Scientist: The target is the hydrogenase maturation factor HybF from Escherichia coli O6:H1.

Target sequence: MHELSLCQSAVEIIQRQAEQHDVKRVTAVWLEIGALSCVEESAVRFSFEIVCHGTVAQGCDLHIVYKPAQAWCWDCSQVVEIHQHDAQCPICHGERLRVDTGDSLIVKSIEVE

Starting minibinder: QPPIRVKITPLSGGRRRLEFLDELDASSDSSFDEFLATMSRAEFLRFRRLFLEKAREKGPKYKEEVERYKKQFARVYKRVFEQ

Colleague: Every structure here, and every gain, loss or tie, is computed rather than measured.

Scientist: The first step makes the binder swaps D25R, S30L and F35A. Loop residue Asp25 rests against target Ile106, while Ser30 and Phe35 have no steady partner. I claim this variant is a better predicted binder than the start. Agree or disagree?

Colleague: Agree, it is predicted to bind better, and all three swaps stay. Arg25 touches target Ser104 and Ile106, Leu30 meets target His2 and Ser5, and Ala35 sits against target Leu4 and Ser5. Engaging the target's N-terminus probably helps, though no single swap can take the credit.

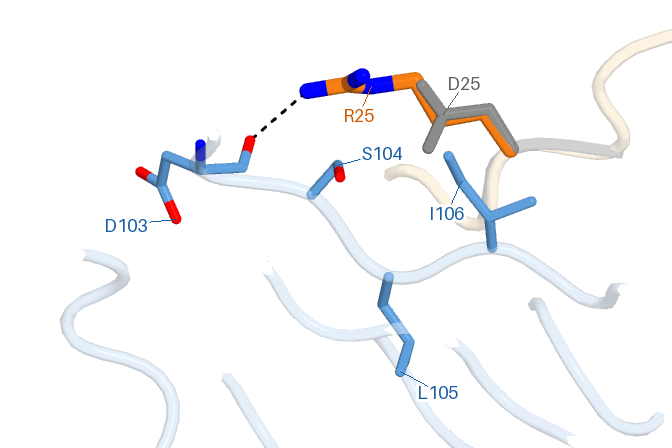
D25R beside target Ser104 and Ile106, with the old side chain gray, the new one orange and the target's residues blue. In every panel, a dashed line is a polar contact in that particular model; a bond that most other predictions lack is treated as absent in the text.

Scientist: Next come R16L, F32I and R46H. Arg16 bonds to the backbones of target His21 and Val112, Phe32 touches target Leu4, and Arg46 touches target His53. Does the prediction at least match the best design so far?

Colleague: No, it falls short. Leu16 loses the bond to target His21, and the binder's loop gives up some N-terminal contacts. Ile32 and His46 both gain contacts, so the cause is unclear.

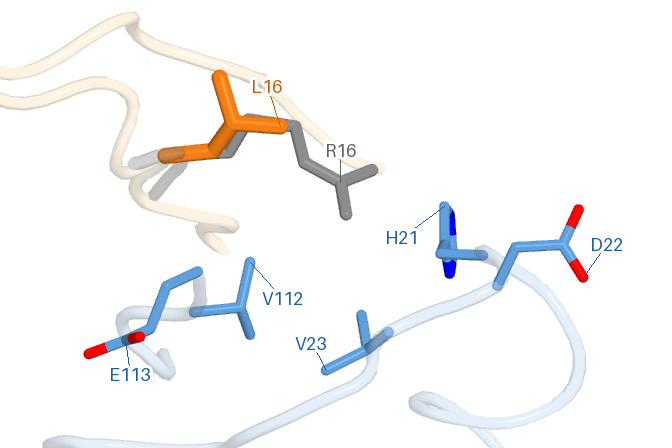
R16L near target His21, Asp22 and Val112.

Scientist: Take L24W, S27H and F51L. Leu24 lies against target Ile13 and Gln17 and pairs with target Val107, Ser27 bonds to target Ser9, and Phe51 touches target Phe46. Does this raise, lower or preserve predicted binding?

Colleague: It lowers it sharply. Trp24 loses target Gln17, and binder Glu23 comes near target Glu32, a like charge, while gaining a salt bridge to target Lys67. The bulky ring may shift the loop, but the contacts hardly explain so large a drop.

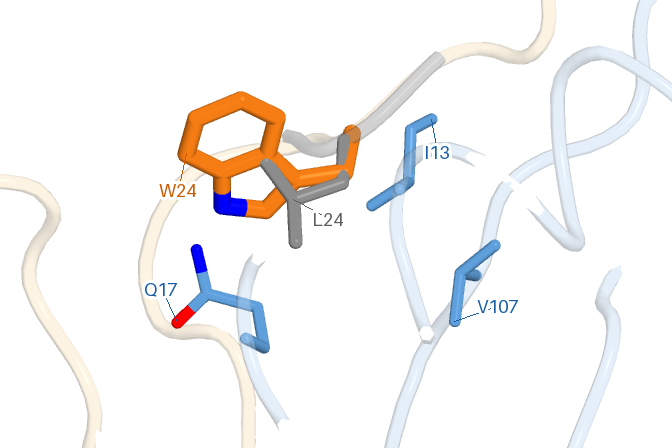
L24W with target Ile13, Gln17 and Val107.

Scientist: Would L18N, L30N and L36I make a better or worse predicted binder? Leu18 contacts target His21 and Ile110, Leu30 target His2 and Ser5, and Leu36 target Leu4.

Colleague: A far worse one in the prediction. The binder cannot be placed reliably, so there are no new contacts to trust. Putting polar asparagines where leucines were packed plausibly removes hydrophobic anchoring.

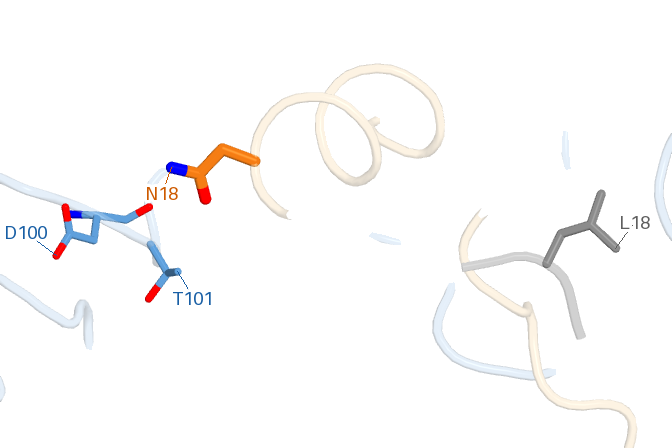
L18N near target Asp100 and Thr101, with the old binder laid onto the new pose.

Scientist: Now A26L, S27E and S28G. Ala26 touches target Ser9, Ala10 and Leu105, while Ser27 and Ser28 bond to target Ser9 and Ser5 respectively. Suppose I claim better predicted binding. Do you agree?

Colleague: I do, it is predicted to bind better, and these swaps carry forward. Leu26 keeps its backbone pairing with target Leu105 and also reaches target Val107. Glu27 retains the backbone bond to target Ser9, while Gly28 only grazes the target. Leucine may fill the space between the target's helix and strand more fully, but its effect is not isolated.

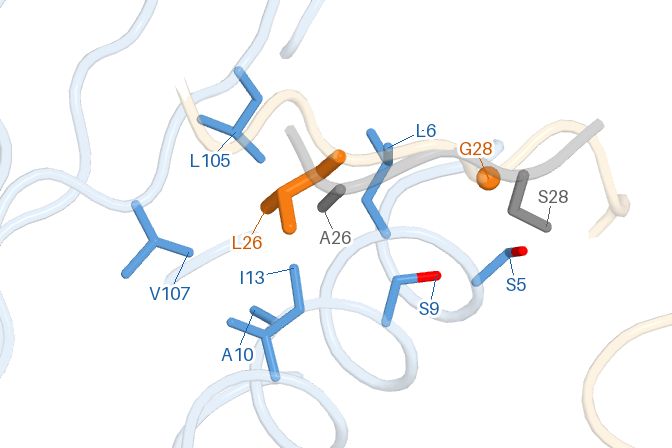
A26L and S28G among target Ser5, Ser9, Ala10, Leu105 and Val107.

Scientist: Consider F20V, L26W and L30N. Phe20 spans target Gln17 and Val107 through Ile110, Leu26 occupies that space between helix and strand, and Leu30 covers target Ser5. I need predicted binding at least as good as the best design so far. Is that bar cleared?

Colleague: No, the prediction is worse. Val20 holds only target Lys108, Trp26 loses the backbone bond to target Leu105, and Asn30 makes little contact. Reduced packing and disturbed backbone pairing are both likely contributors.

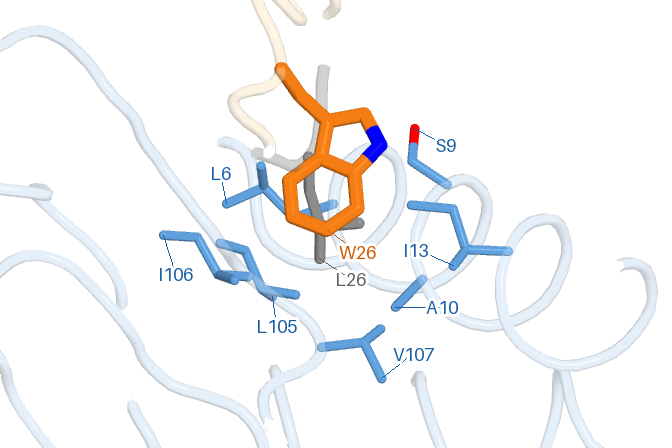
L26W among target Ser9, Ala10, Ile13, Leu105 and Ile106.

Scientist: This step is A55L alone. Ala55, in the binder's second helix, just brushes target Phe46. Is predicted binding raised, lowered or preserved?

Colleague: Raised, so this becomes the best design so far. Leu55 settles against target Phe46, and binder Thr38 gains a hydrogen bond to target Gln8. The longer nonpolar side chain probably covers aromatic surface that alanine can scarcely reach.

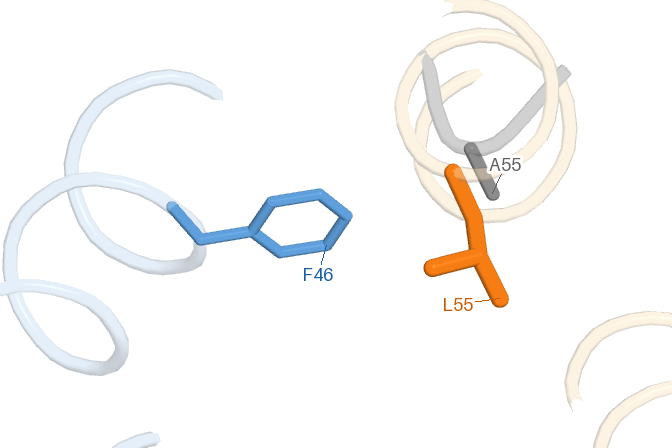
A55L beside target Phe46.

Scientist: Does R16F give a better or worse predicted binder? Arg16, on the second strand, now bonds to the backbones of target His21 and Asp22, and lies paired against target Val112.

Colleague: Neither, the prediction stays comparable, and the swap is not kept. Phe16 retains only the backbone pairing with target Val112, which suggests that the arginine's side-chain contacts are dispensable.

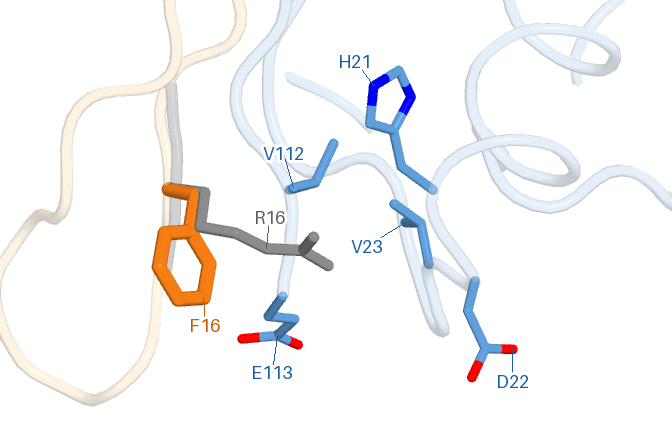
R16F near target His21, Asp22 and Val112.

Scientist: Next are R15M, F20W and L50M. Arg15 forms a salt bridge with target Glu111, Phe20 lies between target Gln17 and the target's strand, and binder Leu50 touches target Ile50 and His53. My claim is a better predicted binder. Agree or disagree?

Colleague: Disagree, it is computed to be about equal, so nothing changes. Met15 loses the bridge, Trp20 keeps most of the packing and hydrogen-bonds to target Gln17, and Met50 keeps both partners. Another large aromatic seems acceptable at position 20, though gains and losses could be cancelling.

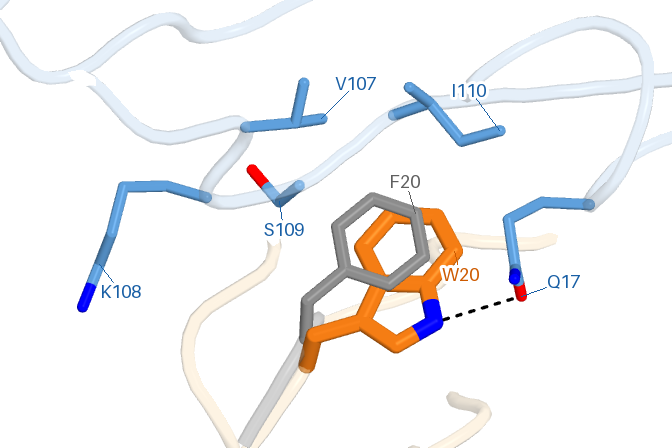
F20W with target Gln17 and Val107 through Ile110.

Scientist: What about L26I, E27K and Y69K? Leu26 contacts target Ser9, Ala10, Leu105 and Val107, Glu27 bonds to target Ser9, and Tyr69 skims target Met1. Does predicted binding reach the level of the best design so far?

Colleague: Yes, it matches that design without replacing it. Ile26 still pairs with target Leu105 and finds hydrophobic neighbours, Lys27 keeps the bond to target Ser9, and Lys69 has no lasting contact. Position 27 likely tolerates charge reversal because it bonds through its backbone.

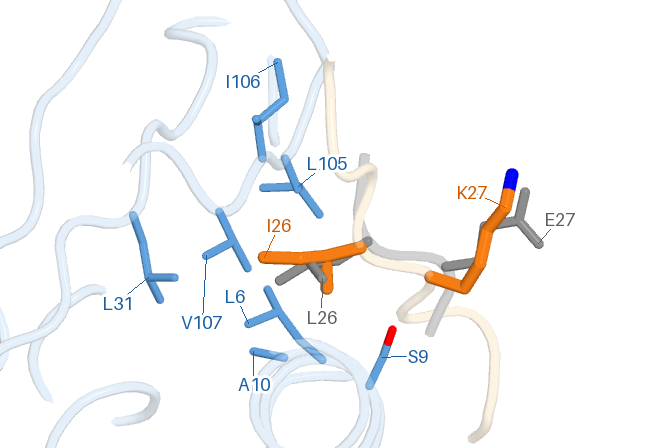
L26I and E27K among target Leu6, Ser9, Ala10, Leu105 and Val107.

Scientist: L50V shortens the binder side chain resting on target Ile50 and His53. Does it raise, lower or preserve modelled binding?

Colleague: It preserves it, and leucine stays. Val50 reaches the same partners, so a smaller hydrophobic side chain appears sufficient.

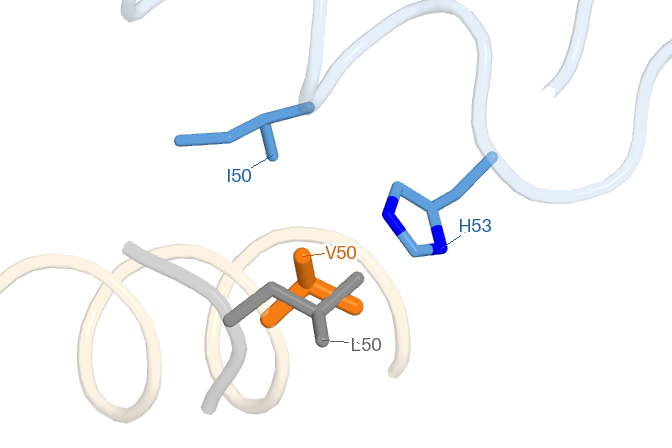
L50V beside target Ile50 and His53.

Scientist: Now G28L, A35Y and R46H. Gly28 grazes target His2, Ser5 and Leu6, Ala35 contacts target Leu4, Ser5 and Gln8, and Arg46 hardly reaches target His53. Is the predicted binder better or worse?

Colleague: Neither, it is comparable, and the swaps are set aside. Leu28 bonds through its backbone to target Ser5 and Leu6, Tyr35 adds packing against target Gln8, and His46 has no steady partner. Binder Arg17 loses its salt bridge to target Glu111, which may help offset the gains.

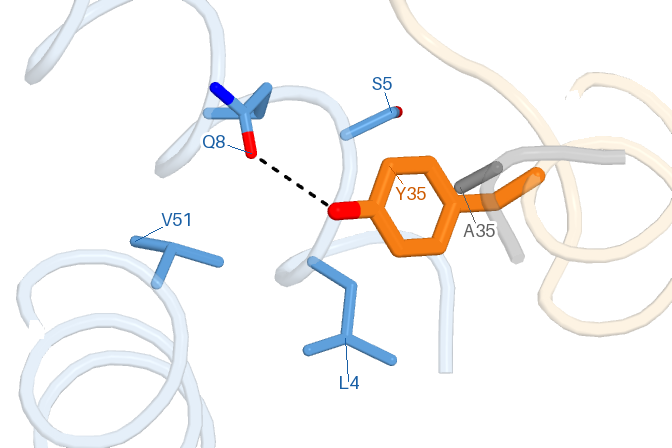
A35Y with target Leu4, Ser5 and Gln8.

Scientist: Take E23Y, L26M and S31V. Glu23 leans on target Ile106, Leu26 pairs with target Leu105, and Ser31 brushes target Met1 and His2. Would you agree with a claim that predicted binding improves?

Colleague: No, it is predicted to bind worse. Tyr23 gains hydrogen bonds to target Gly102 through Ser104, and Val31 remains peripheral. Met26 bonds to target Ser104 in place of Leu105. As with tryptophan there, losing that backbone pairing may outweigh new contacts.

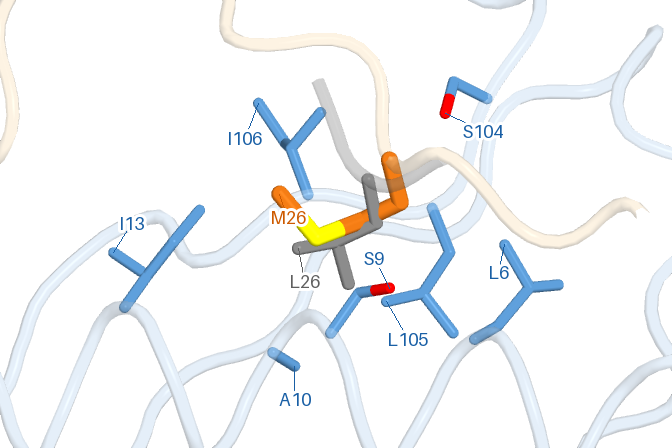
L26M among target Leu6, Ile13, Ser104 and Leu105.

Scientist: R25V replaces an arginine that forms a salt bridge with target Asp103 and a hydrogen bond with target Ser104. Is the prediction at least as good as the best design so far?

Colleague: Yes, it is about level, though Arg25 stays. Val25 simply rests against target Ser104, and binder Leu24 loses its pairing with target Val107. The salt bridge seems to add little, perhaps because water competes for those charges.

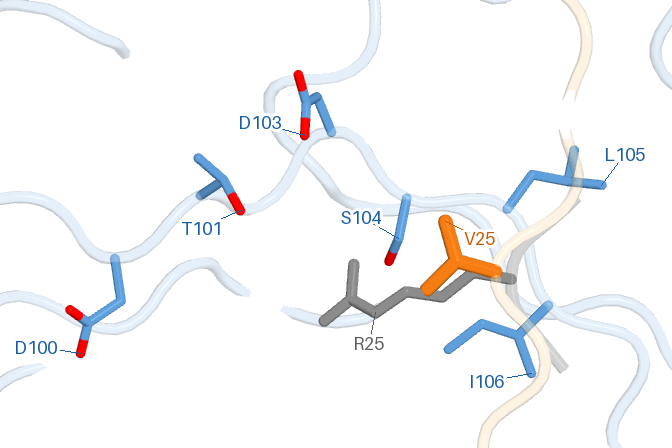
R25V near target Asp103 and Ser104.

Scientist: Next come L30S, L50W and K54W. Leu30 contacts target His2 and Ser5, and Leu50 touches target Ile50 and His53. Lys54 lies across target Phe46 and Ile50, with a salt bridge to target Glu49. Does predicted binding rise, fall or hold?

Colleague: It falls steeply. Ser30 now bonds to target Ser5, Ser9 and Glu12, and binder Ala35 loses its contacts. Both tryptophans keep their neighbours, but Trp54 trades the salt bridge for a hydrogen bond. Added bulk and a polar residue at position 30 may together displace the binder's first helix.

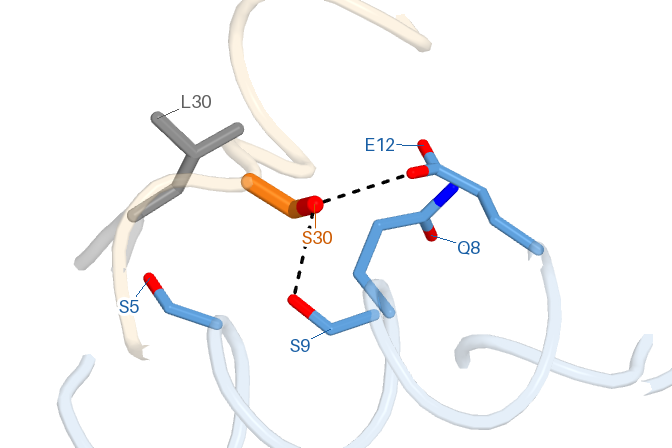
L30S with target Ser5, Gln8, Ser9 and Glu12, the old binder laid onto the new pose.

Scientist: Would E19D, E23R and G28V make a better or worse predicted binder? Glu19 touches target Ser109, Glu23 touches target Ile106, and Gly28 skims the target's N-terminus.

Colleague: A worse one, by the prediction. Asp19 keeps its partner, and Val28 adds a backbone bond to target Ser5. Arg23 forms a salt bridge with target Glu32 but approaches target Lys67 and Lys108. That repulsion may contribute, as may the salt bridges lost by binder Arg17 and Arg25.

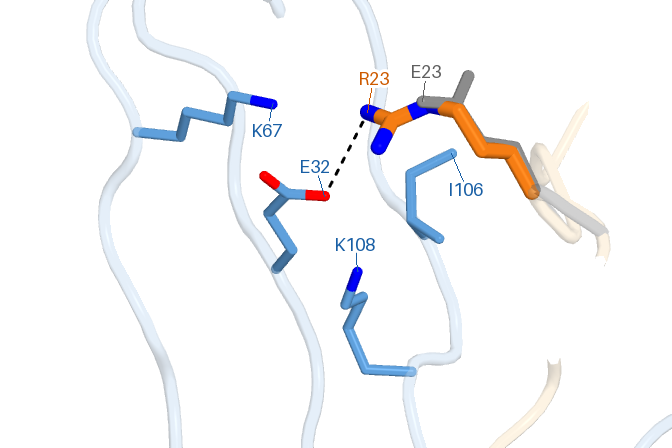
E23R among target Glu32, Lys67, Ile106 and Lys108.

Scientist: Which design is best overall?

Colleague: The one carrying D25R, A26L, S27E, S28G, S30L, F35A and A55L. It is predicted to bind far better than the start, with a confidently modelled interface.

Its sequence: QPPIRVKITPLSGGRRRLEFLDELRLEGDLSFDEALATMSRAEFLRFRRLFLEKLREKGPKYKEEVERYKKQFARVYKRVFEQ

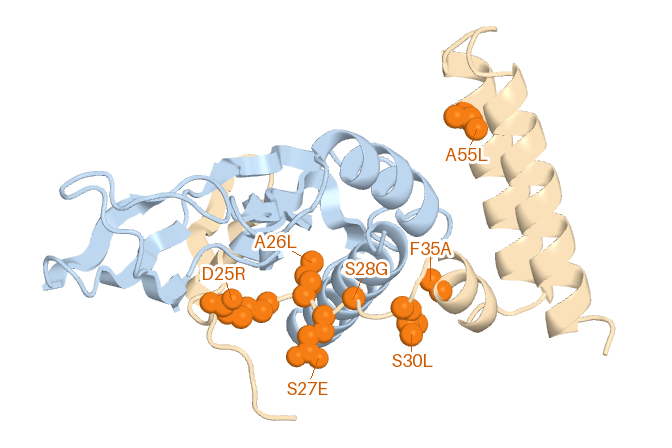
The whole final complex, target pale blue and binder pale orange, with side chains that differ from the start as orange spheres.

Scientist: So what does this target want from a binder?

Colleague: The predictions favor backbone pairing along target Leu105 to Val112, supported by hydrophobic side chains. On the binder, that means leucine at 18 and 24, a large aromatic at 20, and leucine or isoleucine at 26. Binder Leu30, Phe32, Ala35 and Leu36 cover target Leu4 and Ser5. Binder Phe47, Leu50, Phe51 and Leu55 cover the patch around target Phe46 and Ile50, with Lys54 bridging to target Glu49. Leucine at 55 is the only gain isolated by a single swap, while binder positions 16, 25 and 50 each tolerate a swap alone.

The warnings are less certain because they come from combined swaps. The predictions disfavor small polar residues at binder positions 18 and 30, valine at 20, arginine at 23, tryptophan at 24 or at both 50 and 54, and side chains at 26 that cost the backbone pairing with target Leu105.